User: The target is lysozyme: MRQELLDSIKRSEGWRSQMYKDTLGIPTIGYGFAIKDLVLDEDVGEIILKRKIVYLIERIGKTFDWYKDMPFEVQDSIVEVCYQLGIRGFSKFKKTINFLKERDFLSAGDEFLDSKWAKQTPNRANRLADIVRKSEGK

The starting nanobody is: EVKLVESGGGLVQPGGSLRLSCAASGSLFDLFRVGWYRQTPGKQRDLVADIFGPSLIRYGDSVKGRFTISRDNTKNTVYLQMNSLKPEDTAVYYCYGRDFGGRDYWGQGTQVTVSS

Here is the predicted structure of the unmutated complex.
């Protein structure tokens, strides 16, 4: 495939990072991709996911100055909670956050389970609480 | 699979500077954590500096203010600028990376020697 073809299409369609309606009212994004016809191959979807996680990590670190000093497995667990609930949702776990800051990972894990989130998604909550508790002494 | 190759080590006088480079054979996009560790014989590898996510940077206490880590994703390269070097900075410096699957990658190391 010639690079000239790609460049021509990019110039003709323009780039939009957010959804817009084209001249016919069709929801569109990117280089003129009609959303109704857009198919994401899983490898492209994984690229998108990785970028979302990278940006989420930055936002978490800016919100919680203690985050960068946590064990890797605790950091990953916090990313997963924030991906599901948003940073604002995670910030409501005030007791859990205090235990994390104190490096009391046994209490932090137990406190995760004392929540509406744990009742609504018990398999995820139990798995993440176990990972956090196993980080005790780290 | 990612391979990490360090360069830029060598012999330098106290107060001098060196810049280490770490070239990745795969995409640095696949590594959400990249950085540098160092090791002296008989001791564990110590954190020198790392970057996780786009801009969360951490430095070891003994190098804070003297060393600067950076990355250039277009060149798949991580840099460590080392200023005001001291004999205590003498070590083997390892490039380090961690991917989204939790796998760690280590370079083979580059020797930095600070001696008059």
């Amino acid at each position: 495939m010639r690079q000239e073809l790609l460049d021509s299409i990019k110039r003709s369609e323009g780039w939009r990072s957010q959804m817009y309606k084209d001249t016919l009212g069709i929801p569109t994004i990117g280089y003129g991709f009609a959303i109704k016809d857009l198919v994401l191959d899983e490898d492209v979807g994984e690229i998108i996911l990785k970028r979302k996680i990278v940006y989420l990590i930055e936002r978490i670190g800016k919100t919680f100055d203690w985050y960068k000093d946590m064990p890797f497995e605790v950091q990953d667990s916090i990313v997963e909670v924030c991906y599901q609930l948003g940073i604002r949702g995670f910030s409501k776990f005030k007791k859990t956050i205090n235990f994390l800051k104190e490096r009391d990972f046994l209490s932090a894990g137990d406190e995760f389970l004392d929540s509406k989130w744990a009742k609504q998604t018990p398999n995820r909550a139990n798995r993440l609480a176990d990972i956090v508790r196993k980080s005790e002494g780290k | 699979e990612v391979k990490l190759v360090e360069s830029g080590g060598g012999l330098v006088q106290p107060g001098g500077s060196l810049r280490l480079s770490c070239a990745a054979s795969g995409s640095l996009f696949d590594l959400f954590r990249v950085g540098w560790y160092r090791q002296t014989p008989g001791k564990q590898r110590d954190l020198v500096a790392d970057i996780f996510g786009p801009s969360l940077i951490r430095y070891g206490d003994s190098v804070k203010g003297r060393f600067t880590i950076s990355r250039d994703n277009t060149k798949n390269t991580v840099y460590l600028q080392m200023n005001s070097l001291k004999p205590e900075d003498t070590a083997v410096y390892y490039c380090y990376g961690r991917d989204f699957g939790g796998r760690d990658y280590w370079g083979q190391g580059t020797q930095v020697t600070v001696s008059s």

How does it sit?

Reply: It lies against a mostly helical surface. Binding effects are judged by computer, so structures and outcomes alike are predictions, not measurements. Numbering is sequential along each chain, without an antibody scheme.

In CDR1, Phe29 rests on the target's Lys50 and Arg51, Asp30 forms a salt bridge with Lys50, and Arg33 meets Phe72 and Gln75. In CDR2, Phe52 and Leu56 cover the target's Ile57 and Tyr67, while Ser55 hydrogen-bonds to Glu58. CDR3's Phe100 leans on the target's Lys50 and Ile53.

User: The first trial changes the binder's Pro54 to Lys. The proline rests on the target's Val54 and Glu58. Would this variant be expected to beat the starting design at binding?

Reply: Most likely, yes, so it is kept. Lys54 makes a backbone hydrogen bond to Glu58, perhaps because it has the amide hydrogen that proline lacks. The pose also shifts: the binder's Asp30 switches from Lys50 to Arg51, and Arg33 loses its bond to Gln75.

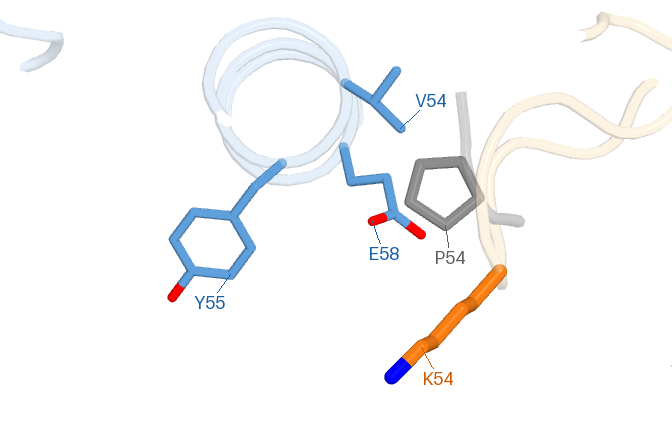
Pro54 to Lys beside the target's Val54, Tyr55 and Glu58, with the old side chain gray, the new one orange and target residues blue. Each close-up shows one of several predicted models, with close polar atoms joined by dashes; a bond that most other predictions lack is treated as absent in the text.

User: Next is Arg58 to Tyr, in CDR2. The arginine grazes the target's Lys68 and Asp69. What is the predicted effect on binding?

Reply: None. Tyr58 finds no lasting partner, and the arginine probably had little to lose. The mutation is left out.

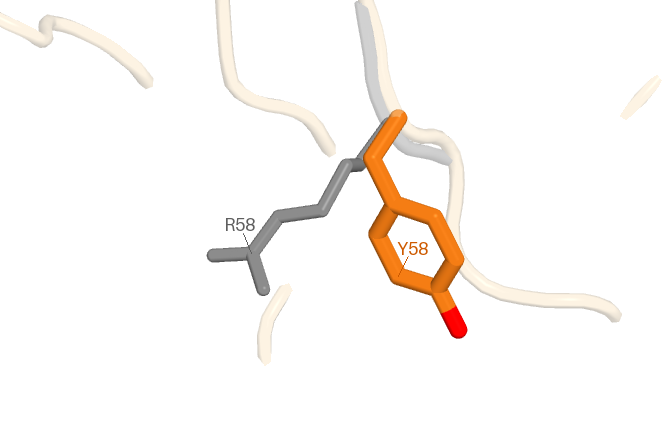
Arg58 to Tyr, with the old binder laid onto the new pose and no target residue close enough to draw.

User: CDR1's Leu28 lies against the target's Ile47. How does Leu28 to Ile rank against the best design so far?

Reply: The existing design is predicted to bind far more strongly, and stays. The variant has no reliable placement. Branching nearer the backbone might disturb the loop, but the contacts don't explain so large a drop.

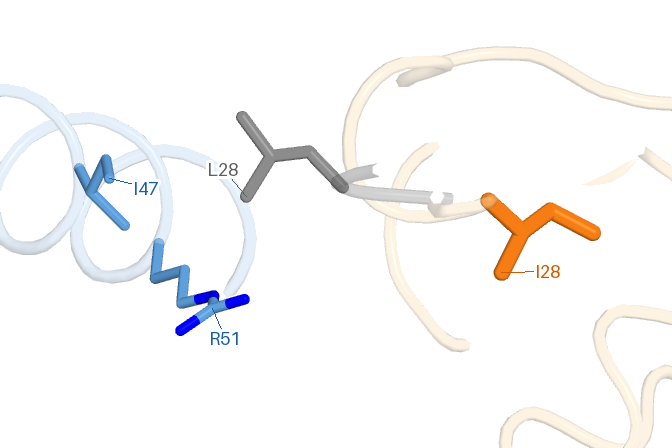
Leu28 to Ile, laid onto the earlier pose near the target's Ile47 and Arg51.

User: Now Phe29 to Ser, Leu56 to Ile and Arg58 to Lys together. Phe29 currently has no stable contact, Leu56 touches the target's Lys68, and Arg58 grazes Lys68 and Asp69. Does predicted binding survive intact?

Reply: Yes, and it improves, so all three carry forward. Ile56 spreads over the target's Ile57, Gly61, Tyr67 and Lys68. Ser29 has no stable partner, and Lys58 only brushes the surface. The pose shifts, returning the binder's Asp30 to Lys50 and letting Arg33 hydrogen-bond to Gln75 and the Phe72 backbone. That reseating may help, but no single mutation can take the credit.

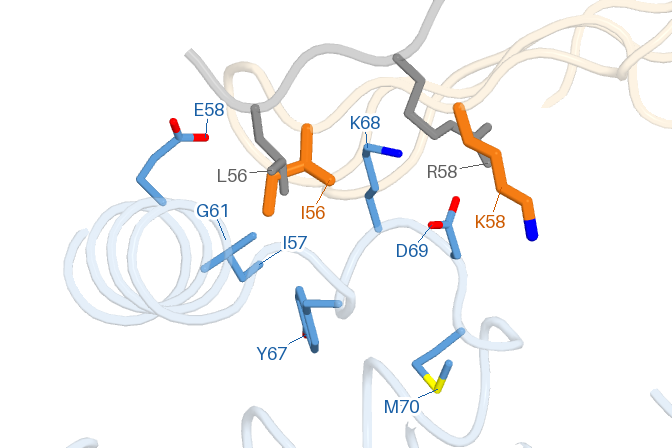
Leu56 to Ile and Arg58 to Lys near the target's Ile57, Gly61, Tyr67, Lys68, Asp69 and Met70.

User: The binder's Gly53 lightly touches the target's Val54, Ile57 and Glu58. If Gly53 to Ala were built, would it be expected to outbind the best design so far?

Reply: Most likely, yes, and it is kept. Ala53 settles against Val54 and Ile57, so its methyl may fill a small hydrophobic gap in this version of the interface. Elsewhere, the binder's Lys58 gains a hydrogen bond to the Met70 backbone, while Arg98 loses a salt bridge to Asp76.

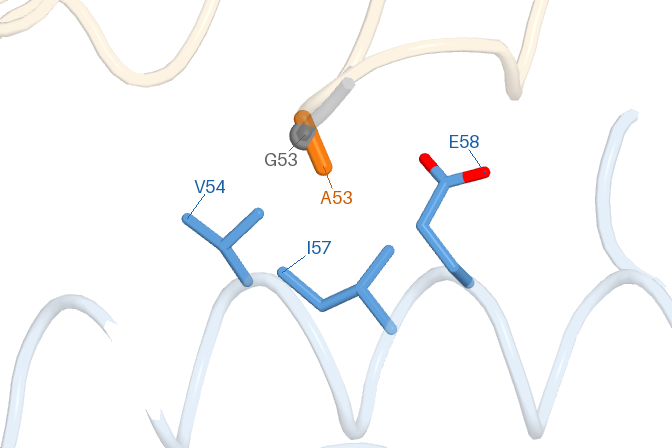
Gly53 to Ala beside the target's Val54, Ile57 and Glu58.

User: The binder's Arg33 lies on the target's Phe72, hydrogen-bonds to its backbone and to Gln75, and forms a salt bridge with Asp76. What is the prediction for Arg33 to Thr?

Reply: Decline. It is a large one, so Arg33 stays. The variant yields no dependable pose. Threonine is short and uncharged, and presumably cannot replace arginine's reach or its pairing with the acid.

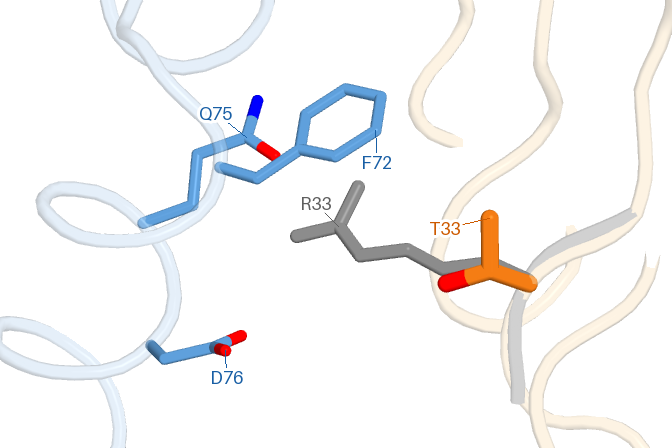
Arg33 to Thr, laid onto the earlier pose by the target's Phe72, Gln75 and Asp76.

User: The binder's Phe52 covers the target's Ile57, Tyr67, Gln75 and Val79. Which is predicted to bind more strongly, Phe52 to Asn or the best design so far?

Reply: The best design so far, by a wide predicted margin, so Phe52 remains. The variant cannot be placed with confidence. A polar amide probably suits this largely hydrophobic patch poorly.

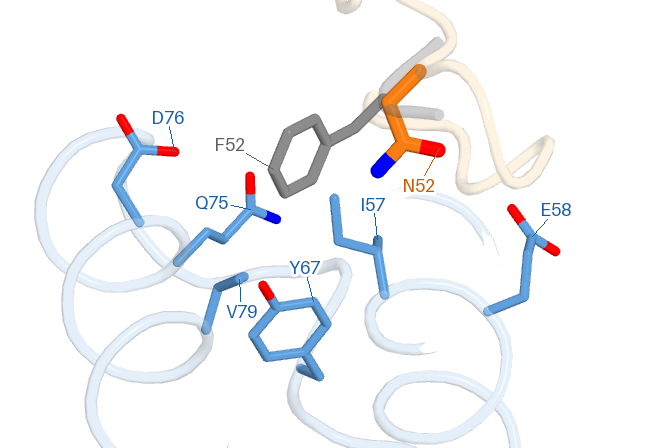
Phe52 to Asn, laid onto the earlier pose among the target's Ile57, Tyr67, Gln75 and Val79.

User: CDR1's Phe32 just brushes the target's Ile57. Does modelled binding hold up after Phe32 to Leu?

Reply: Yes, and it improves, so Leu32 is adopted. It sits properly against Ile57, with no other contact changes. A smaller, flexible hydrophobic side chain may fit there more easily than a ring.

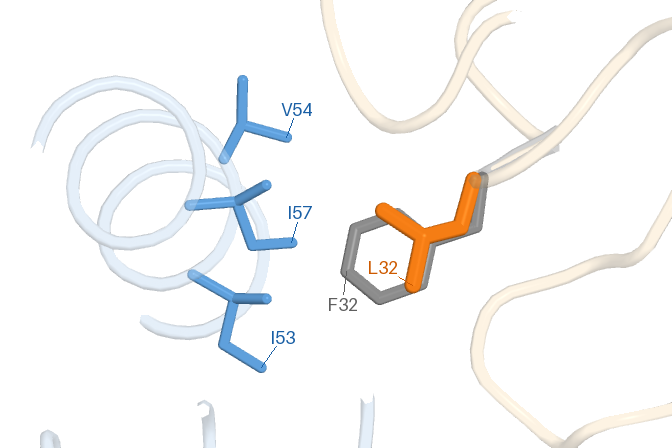
Phe32 to Leu near the target's Ile53, Val54 and Ile57.

User: Take Phe52 to Leu, Ser55 to Gly and Ile56 to Leu together. Phe52 covers the same patch as before, Ser55 hydrogen-bonds to the target's Glu58, and Ile56 touches Tyr67 and Lys68. Would this variant beat the best design so far?

Reply: Probably not; it is predicted to fall far short and is dropped. Leu52 keeps only Ile57 and Tyr67, while Leu56 meets Ile57, Gly61 and Tyr67. Gly55 makes no lasting contact, and the binder's Lys54 also loses its backbone bond to Glu58. Losing that hydrogen bonding is a plausible cause, though this trial cannot separate the mutations.

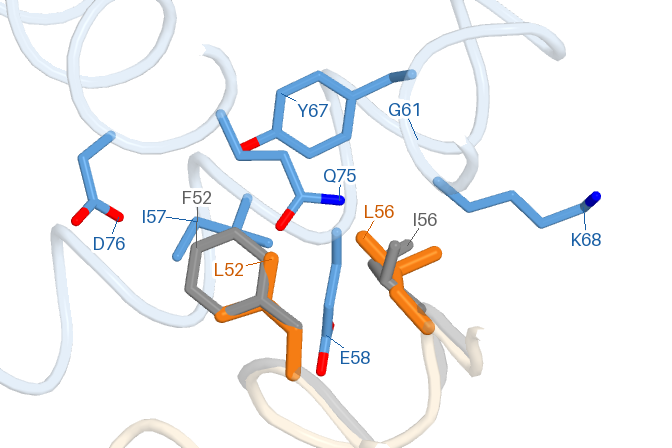
Phe52 to Leu and Ile56 to Leu near the target's Ile57, Glu58, Gly61, Tyr67 and Gln75.

User: The binder's Leu32 rests on the target's Ile57. What is expected from Leu32 to Trp?

Reply: Decline. The drop is steep, and leucine stays. Trp32 still touches Ile57, but the binder's Phe52 loses that contact, and Leu47 and Asp50 come off the target's Phe72. The bulky ring seems to crowd its neighbours, consistent with leucine outdoing phenylalanine.

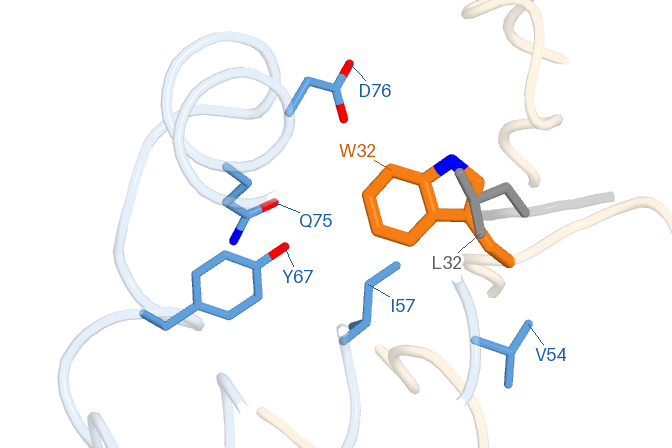
Leu32 to Trp among the target's Val54, Ile57, Tyr67, Gln75 and Asp76.

User: The binder's Tyr96 skims the target's Phe72. How does Tyr96 to Phe rank against the best design so far?

Reply: They look equivalent in predicted binding, so Tyr96 stays. Phe96 skims the same ring, though the binder's Leu47 loses touch with it. The hydroxyl apparently contributes little.

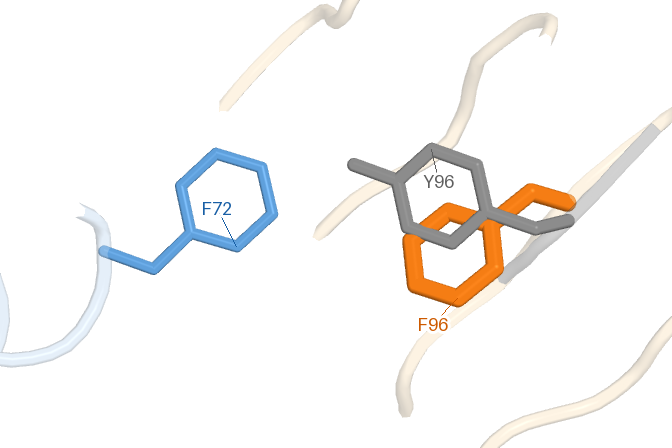
Tyr96 to Phe beside the target's Phe72.

User: The binder's Ala53 sits against the target's Val54 and Ile57. Does predicted binding survive Ala53 to Gly?

Reply: Yes, intact, but without a gain, so Ala53 stays. Glycine only grazes those residues. The methyl's earlier benefit may depend on its surroundings, since the binder's position 32 has changed in between, but the contacts don't settle this.

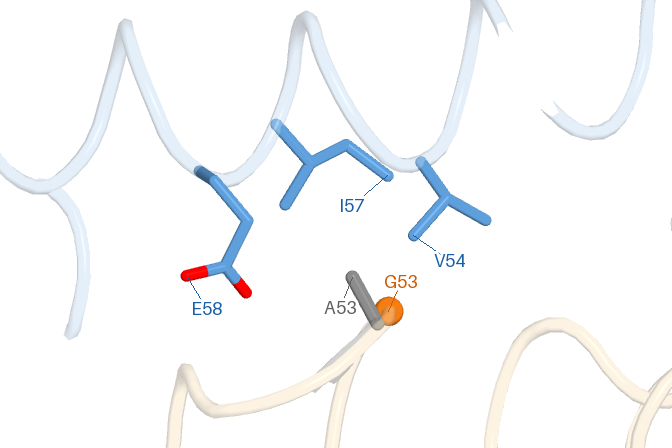
Ala53 to Gly beside the target's Val54, Ile57 and Glu58.

User: The binder's Phe100 leans on the target's Lys50, Ile53 and Val54. Is Phe100 to Tyr predicted to bind better than the best design so far?

Reply: Probably not; they are expected to be even, and Phe100 remains. Tyr100 keeps only Lys50, suggesting that the other contacts are not decisive.

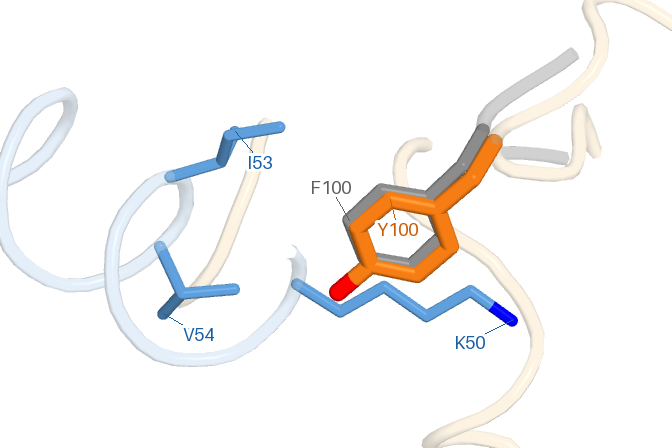
Phe100 to Tyr near the target's Lys50, Ile53 and Val54.

User: The binder's Ile56 touches the target's Tyr67 and Lys68. What is the predicted effect of Ile56 to Leu alone?

Reply: None. Ile56 is retained. Leu56 also reaches Ile57, Glu58 and Gly61, while the binder's Phe52 loses Val79. Either hydrophobic shape seems acceptable, which points to position 52, position 55 or the combination as the cause of the triple mutant's decline.

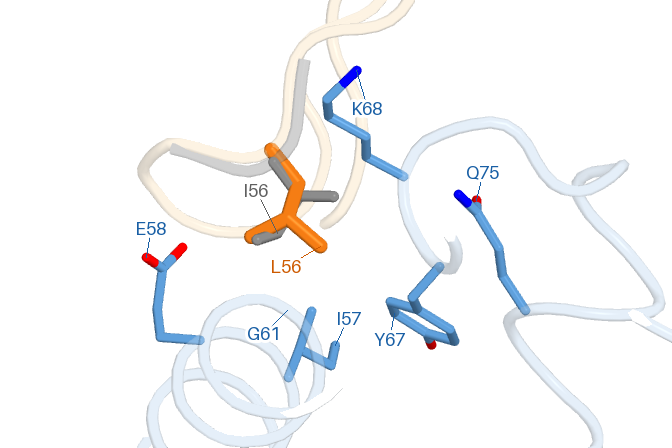
Ile56 to Leu near the target's Ile57, Glu58, Gly61, Tyr67 and Lys68.

User: The binder's Phe52 still covers the target's Ile57, Tyr67, Gln75 and Val79. Which is expected to bind more strongly, Phe52 to Val or the best design so far?

Reply: Neither; the predictions look equivalent, and Phe52 stays. Val52 touches only Ile57, but the binder's Ala53 and Ile56 gain contact with Glu58, and Ile56 with Ile57, perhaps compensating. Given the asparagine result, hydrophobic character seems to matter more here than a ring.

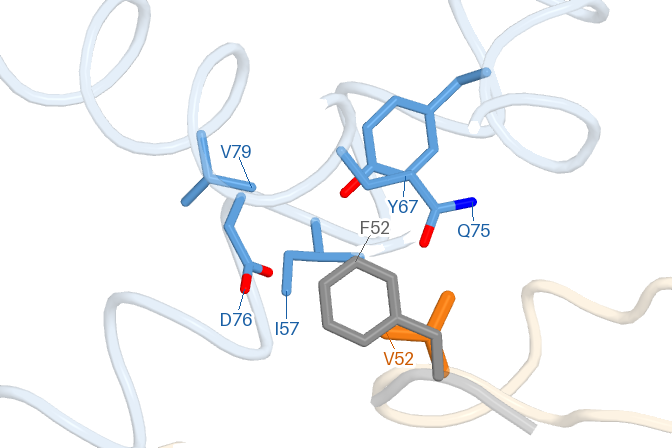
Phe52 to Val among the target's Ile57, Tyr67, Gln75 and Val79.

User: Which design is best overall?

Reply: The one carrying Phe29 to Ser, Phe32 to Leu, Gly53 to Ala, Pro54 to Lys, Leu56 to Ile and Arg58 to Lys. It is predicted to bind far better than the start, with a confidently modelled interface.

Its sequence is: EVKLVESGGGLVQPGGSLRLSCAASGSLSDLLRVGWYRQTPGKQRDLVADIFAKSIIKYGDSVKGRFTISRDNTKNTVYLQMNSLKPEDTAVYYCYGRDFGGRDYWGQGTQVTVSS

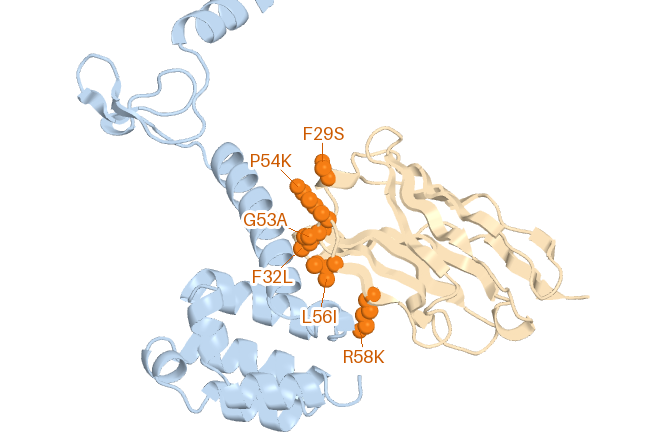
The final complex, with the target pale blue, the binder pale orange and side chains that differ from the start as orange spheres.

User: What does this target want from a binder?

Reply: The predictions favor hydrophobic cover around the target's Ile57 and Tyr67, flanked by polar contacts. On the binder, that means a moderately sized leucine at 32, phenylalanine or valine at 52, and isoleucine or leucine at 56. Alanine at 53 helps in one setting and ties with glycine in another.

On one flank, they favor the long, positive Arg33, which meets the target's Phe72, Gln75 and Asp76. On the other, they favor Lys54 and Ser55 hydrogen-bonding to the target's Glu58, although the serine is never tested alone. The binder's positions 58, 96 and 100 tolerate the swaps tried.

The predictions argue against shortening Arg33 to threonine, putting polar asparagine at 52 or bulky tryptophan at 32, and combining Leu52, Gly55 and Leu56. They also favor leaving Leu28 alone, where even isoleucine fares far worse.